User: The target is a Morc S5 domain-containing protein from Panpulmonata, possibly just one domain of it.

Its sequence is: MKLILRGKPVRSKLVSRSLSKTERDTYRPTWLMMPIKIIFGFNCDMLNDYGMMLYHNNRLIKAYEKVGYQKQENELGVGVVGVAEVDFLEPIHNKQDFKTDEKYISLMKAFGEKLNDYWNEKIQGQTSQTPHARR

The starting design, a 79-residue minibinder, is: SRLEAEVDRVLDDLERSGRKDPRGPSRAEVRRAFREARRALGPNYSREAVLLILARRLQRRYGARAAAIVRGLRRLMRQ

Predicted complex (target, then binder):
Amino acid sequence: MKLILRGKPVRSKLVSRSLSKTERDTYRPTWLMMPIKIIFGFNCDMLNDYGMMLYHNNRLIKAYEKVGYQKQENELGVGVVGVAEVDFLEPIHNKQDFKTDEKYISLMKAFGEKLNDYWNEKIQGQTSQTPHARR
Amino acid sequence: SRLEAEVDRVLDDLERSGRKDPRGPSRAEVRRAFREARRALGPNYSREAVLLILARRLQRRYGARAAAIVRGLRRLMRQ
Repeated sequence: MKLILRGKPVRSKLVSRSLSKTERDTYRPTWLMMPIKIIFGFNCDMLNDYGMMLYHNNRLIKAYEKVGYQKQENELGVGVVGVAEVDFLEPIHNKQDFKTDEKYISLMKAFGEKLNDYWNEKIQGQTSQTPHARR
Repeated sequence: SRLEAEVDRVLDDLERSGRKDPRGPSRAEVRRAFREARRALGPNYSREAVLLILARRLQRRYGARAAAIVRGLRRLMRQ
């Protein structure tokens, strides 16, 4: 499924339903009253369009934001989409990004760690272990 | 492997239908790319991840000349 259809963003729940191997996760820092729900899934239809889809008040603010493994120059994390409603963040005036503050930086780091866990467990079929030398 | 045989069947179908670009990757090049995609992943890789990485690498190296193969691999990922 395409996550941006005819130039318009698809709603977050429709994106979540279109993914395979979906898993729920949460982000609950001590300063946040309500945990952030995250849906991770796999989309093999989009060779290069993967990453976090970040919504604020039902508006897609950031699409295809690379986190964790996806920021490396290898193929780890490829095809993984994460969908989150991040209403506690502050979008900048053009509504195409968020203010880069401590909360944003911490959130994106946590998304990366959780995406890596999803990849290792659901895509590679291993339990959050560091690969080691073989052969 | 069983997955490598499935990739071979994608190539067989394209050759039979005349949809394989003769300037695109050869069967040997696809097989080598498959093994390289496997090595880029951990020991318990998923079939979808190997196929996606294979498709991405073929698209990067051969562009439109691999388009039919890439489409076949994407269909295989959905099975």

Where does it sit?

Model: On a site made mostly of loops, including target K21, N43 to N48 and E75 to G79, along with F42 on a strand and a helix bearing W119 and I123. All structures and binding outcomes here are computed, not measured.

User: The first mutant is P43M/R57K. Binder loop residue P43 has no steady target contact, while R57 in helix 3 forms a salt bridge with target E75. Can I order it without losing binding?

Model: Binding is predicted to hold steady. Neither new residue keeps a lasting contact, but binder R56 picks up a salt bridge to E75, which may compensate. The starting design remains the running best.

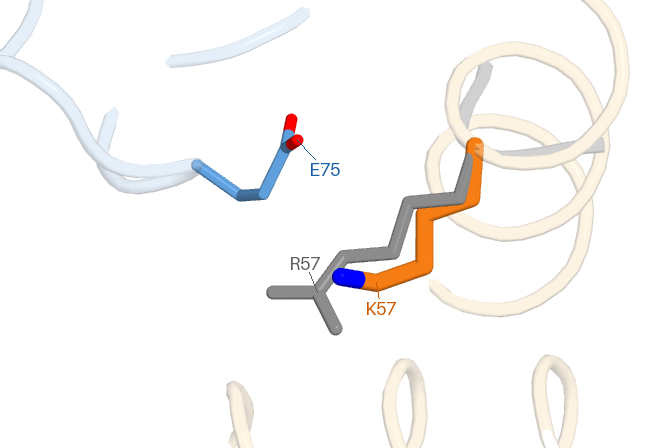
R57K beside target E75, with the old side chain gray, the new one orange and target residues blue. Each close-up shows one of several predicted models, with close polar atoms joined by dashes; some don't hold up in repeat predictions, and the text doesn't count them.

User: Next is A40L/L52Y. Binder A40 in helix 2 grazes target L76, and L52 in helix 3 rests against target F42, L47 and V78. Tighter or looser?

Model: Tighter, as modelled, so it becomes the running best. L40 packs against L76 and makes a backbone hydrogen bond to target Q124. Y52 keeps leucine's partners, adds target M46 and G79, and hydrogen-bonds to the backbone of M46 and L47. Binder R56 trades its hydrogen bonds to target L47 and N48 for a salt bridge to E75. Fuller packing and the tyrosine hydroxyl plausibly help, though neither mutation is tested alone.

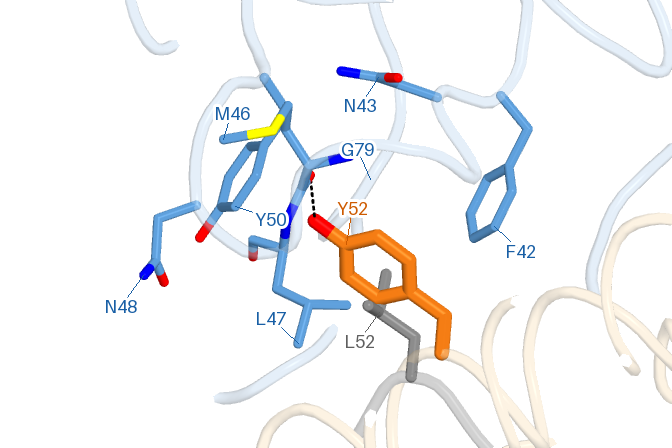
L52Y among target F42, M46, L47, N48 and G79.

User: R19E changes a binder loop residue with no steady target contact. Is it better, worse or the same?

Model: About the same in the prediction. E19 also stays clear of the target, which probably explains why the charge reversal is tolerated. It is not kept.

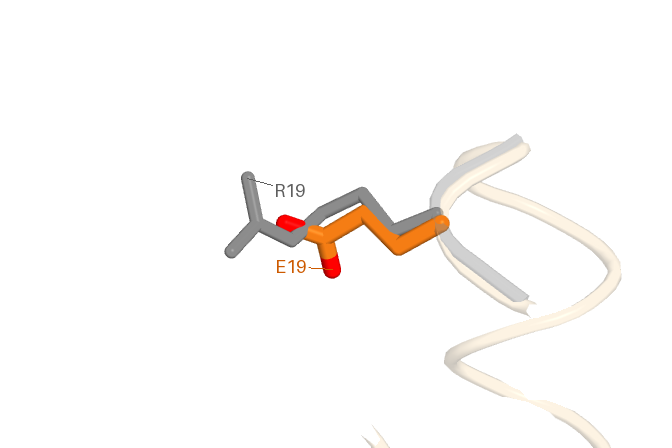
R19E, with no target residue close enough to draw.

User: Can I safely order R57E? Binder R57 packs against target E75 and pairs with its charge.

Model: No, predicted binding drops sharply, and R57 stays. The mutant has no reliable docked arrangement to read contacts from. The likely cause is that an attraction to E75 becomes a repulsion between acids.

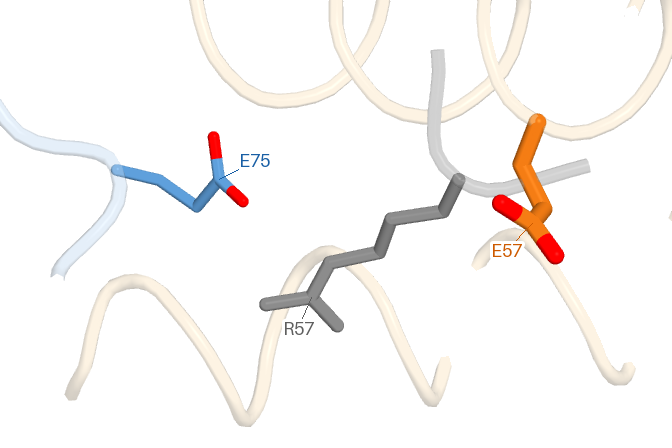
R57E beside target E75.

User: V50A shortens a residue in binder helix 3 that makes no lasting target contact. Tighter or looser?

Model: Tighter, by the prediction, and it is the new running best. A50 has no steady contact either, so the interface does not explain the gain. Alanine favors helices more than valine does, which might help this one hold its shape.

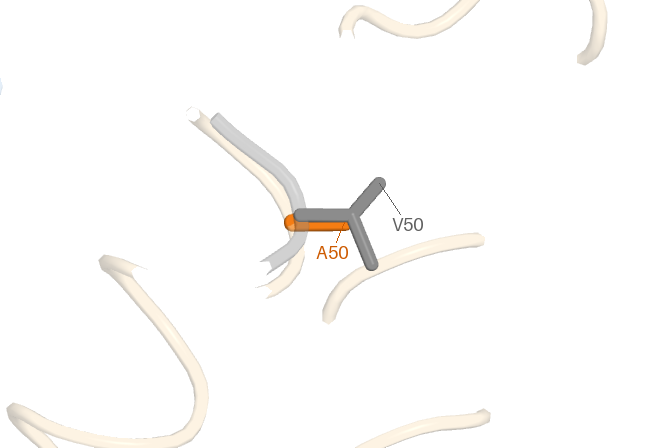
V50A, with no target residue within drawing range.

User: How does E15R compare? E15, in binder helix 1, has no steady partner on the target.

Model: It is predicted to be far worse, so it is dropped. No dependable pose emerges, and the contacts offer no explanation. Reversing the charge might disturb the binder's own fold.

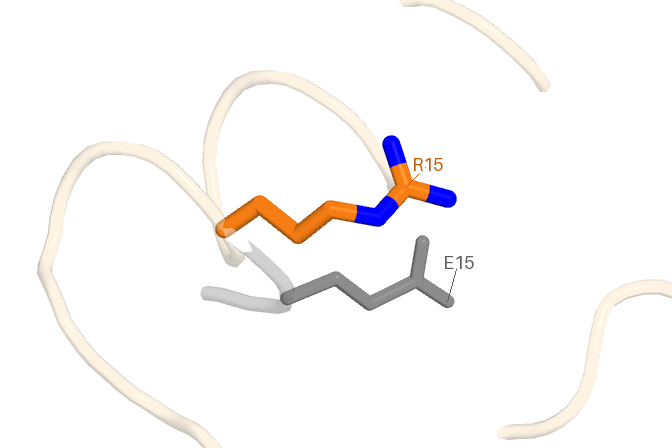
E15R laid onto the earlier design's pose, with no target residue close enough to draw.

User: In A49G/R74Q, binder A49 of helix 3 lies against target F42, and R74 of helix 4 hydrogen-bonds to the backbone of target D45. Can I order it without losing binding?

Model: Yes, binding is expected to improve, and this becomes the running best. G49 only brushes target F42 and I123, while Q74 preserves the bond to D45. Binder S46 gains a hydrogen bond to the I123 backbone and binder E48 a salt bridge to target K21, although hydrogen bonds to target M46 and Y50 are lost. Glycine may let the helix settle differently, but the mutations share the credit.

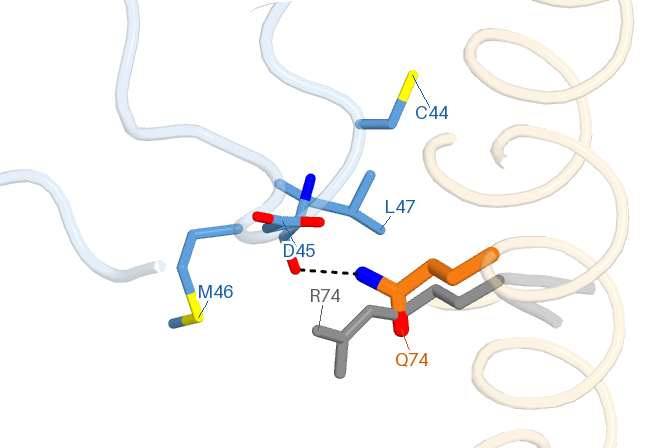
R74Q near target C44, D45, M46 and L47.

User: Now Q59R/Y62F, both in binder helix 3. Q59 packs against target L47 and hydrogen-bonds to target N48; Y62 has no steady contact. Tighter or looser?

Model: Neither: computed affinity roughly matches the running best, which stays. R59 keeps L47 but loses the N48 bond, and F62 remains off the interface. Regained hydrogen bonds, from binder Y52 to target M46 and binder R56 to target Y50, may offset the loss.

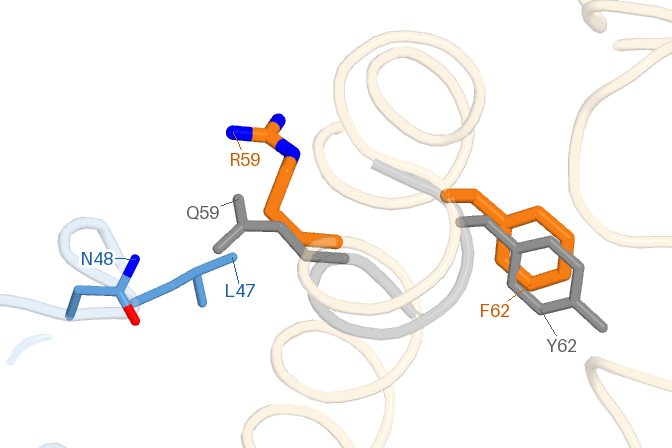
Q59R/Y62F with target L47 and N48.

User: What about G49P, where the binder's glycine lightly touches target F42 and I123?

Model: Worse, in the model, so G49 stays. P49 packs against I123, and binder Y52 adds contacts with target C44 and M46, yet these bring no benefit overall. Proline's rigid ring may distort the start of helix 3.

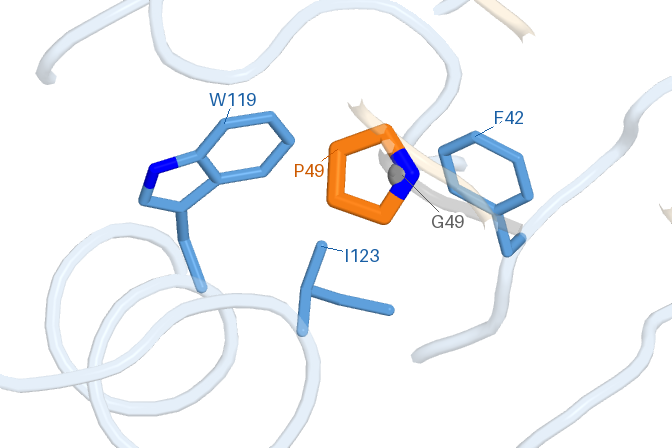
G49P near target F42, W119 and I123.

User: R57Q replaces the binder arginine that lies against target E75 and forms a salt bridge with it. Is that safe to order?

Model: No, predicted binding falls, and it is not kept. Q57 hydrogen-bonds to E75, and binder R60 steps in with a salt bridge. A neutral hydrogen bond at 57 seems a poor substitute for positive charge.

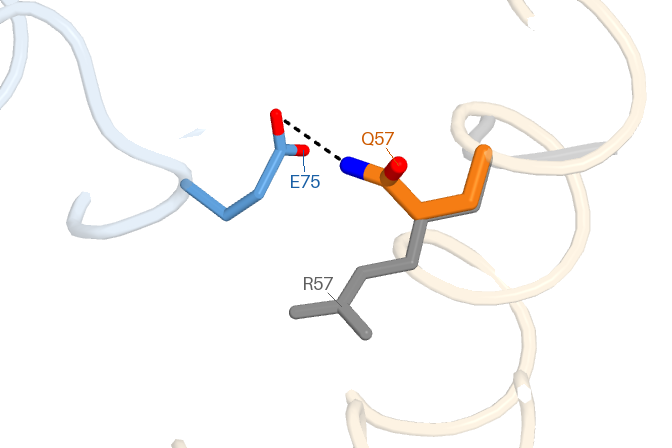
R57Q beside target E75.

User: A64P alters a residue in binder helix 4 with no steady target contact. Tighter or looser?

Model: Neither, as predicted, so the running best stands. P64 also makes no lasting contact. Proline is often tolerated near the beginning of a helix, and here it is off the interface.

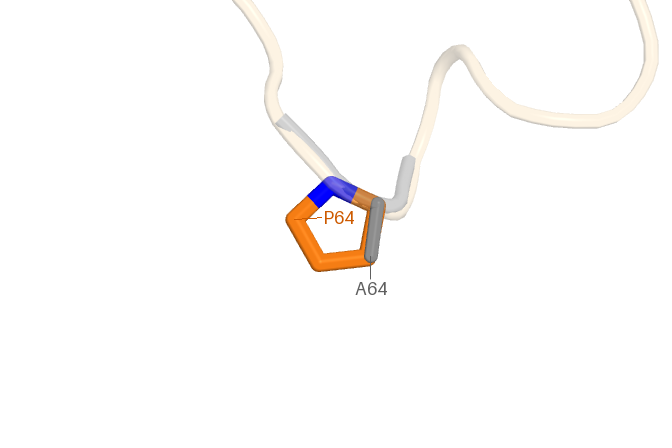
A64P, with no target residue near enough to show.

User: In E4R/G49A, binder E4 of helix 1 has no steady contact, and G49 skims target F42 and I123. Better, worse or the same?

Model: Far worse in the prediction, and it is discarded. R4 stays off the target, while A49 lightly touches F42, W119 and I123. Such small contact changes do not explain the drop. The added methyl group or the distant charge reversal could be responsible, and alanine did occupy 49 in earlier running bests.

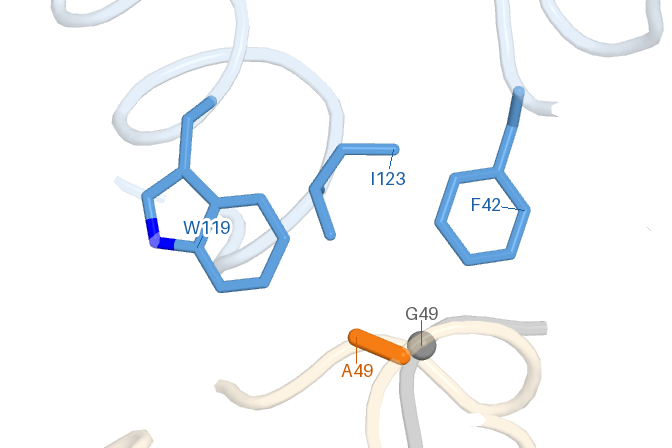
G49A near target F42, W119 and I123.

User: Can I order R57Y without losing binding? It puts an aromatic ring where the binder's arginine pairs with target E75.

Model: No, a large loss is predicted, so R57 remains. Y57 finds no steady contact, and a new salt bridge from binder R60 to E75 does not rescue it. Positive charge at 57 appears to matter: only the lysine mutant holds level, albeit in the starting design and with a second mutation.

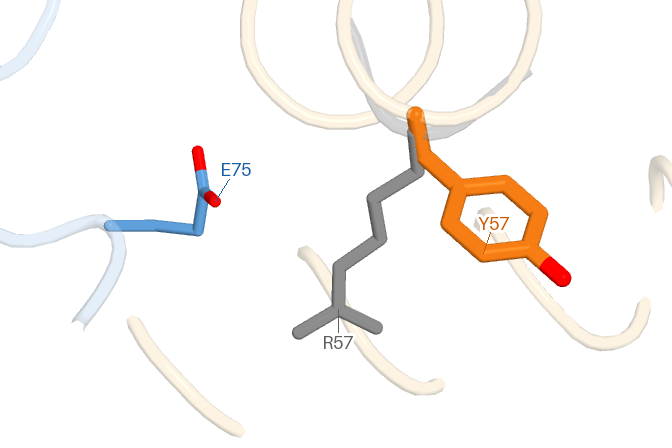
R57Y beside target E75.

User: R38I/L54A changes binder helices 2 and 3, at residues without steady target contacts. Tighter or looser?

Model: Neither; modelled affinity is about the same, and it is not carried forward. Both new residues stay off the target, which probably explains the tolerance. Binder Y52 regains its hydrogen bond to the target M46 backbone with no clear benefit.

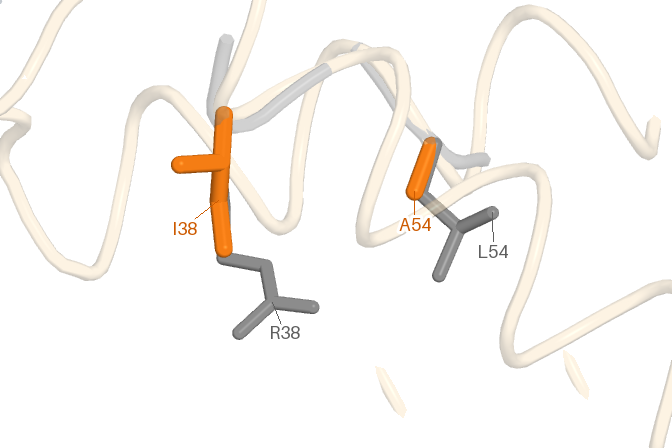
R38I/L54A, with no target residue close enough to draw.

User: E48V/A55I lies in binder helix 3. E48 packs against target K21 and F42 and forms a salt bridge with K21, while A55 grazes target L47. How does it compare?

Model: It is predicted to be much worse and is set aside. No trustworthy pose is found. Valine cannot pair with K21, and isoleucine may crowd L47, but the effects cannot be separated.

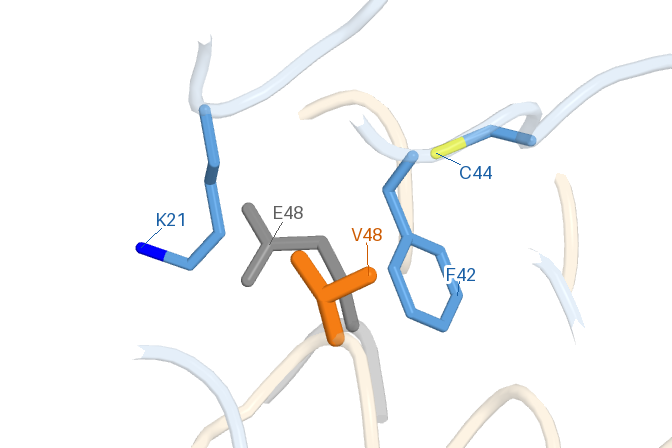
E48V near target K21, F42 and C44.

User: Is Y52W safe to order? Binder Y52 nestles against target F42, L47, V78 and G79 and hydrogen-bonds to the backbone of target N48.

Model: No, predicted binding falls steeply, so Y52 stays. W52 keeps those packing partners, adds target Y50 and bonds to the target N43 backbone instead. Meanwhile binder R56 loses target V78, and binder Q59 loses L47. The larger ring probably pushes that part of helix 3 off the surface.

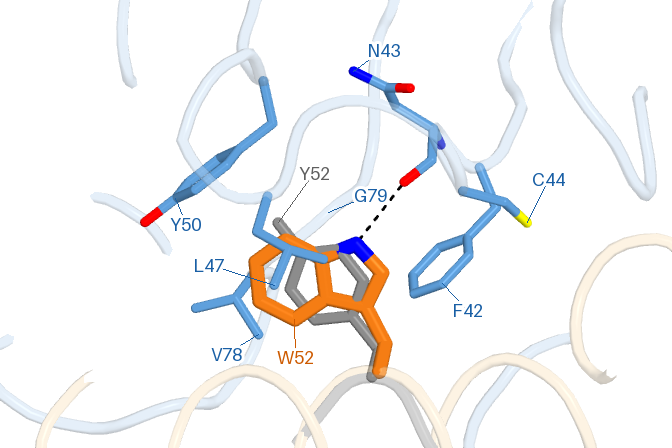
Y52W among target F42, N43, L47, Y50, V78 and G79.

User: Which design is best overall?

Model: The one carrying A40L/A49G/V50A/L52Y/R74Q, which has a confidently modelled interface and is predicted to bind far better than the start.

Its sequence is: SRLEAEVDRVLDDLERSGRKDPRGPSRAEVRRAFREARRLLGPNYSREGALYILARRLQRRYGARAAAIVRGLQRLMRQ

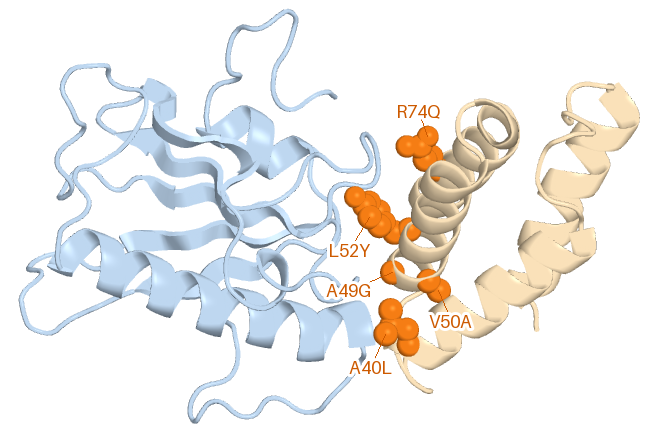
The whole final complex, with the target pale blue, the binder pale orange and side chains that differ from the start as orange spheres.

User: What does this target want from a binder?

Model: The predictions favor an interface centered on binder helix 3. At 52 they favor tyrosine, which fills the hydrophobic patch at target F42, L47 and V78 and offers a hydrogen bond to the loop backbone. Complementary charges flank it: binder R56 and R57 meet target E75, and binder E48 meets target K21. The best design also has small residues at 49 and 50.

Around that core, binder L40 and L41 pack against target E75 and W119 respectively, and binder S46 hydrogen-bonds to target I123. In helix 4, Q74 and R78 hold target D45, and M77 rests on target C44. Of these, only 40 and 74 are varied, each alongside another mutation.

The predictions argue against an acidic or neutral residue at 57, tryptophan at 52, proline at 49, and the pairs E48V/A55I and E4R/G49A. They also disfavor E15R, so even a position off the interface cannot be assumed free to change.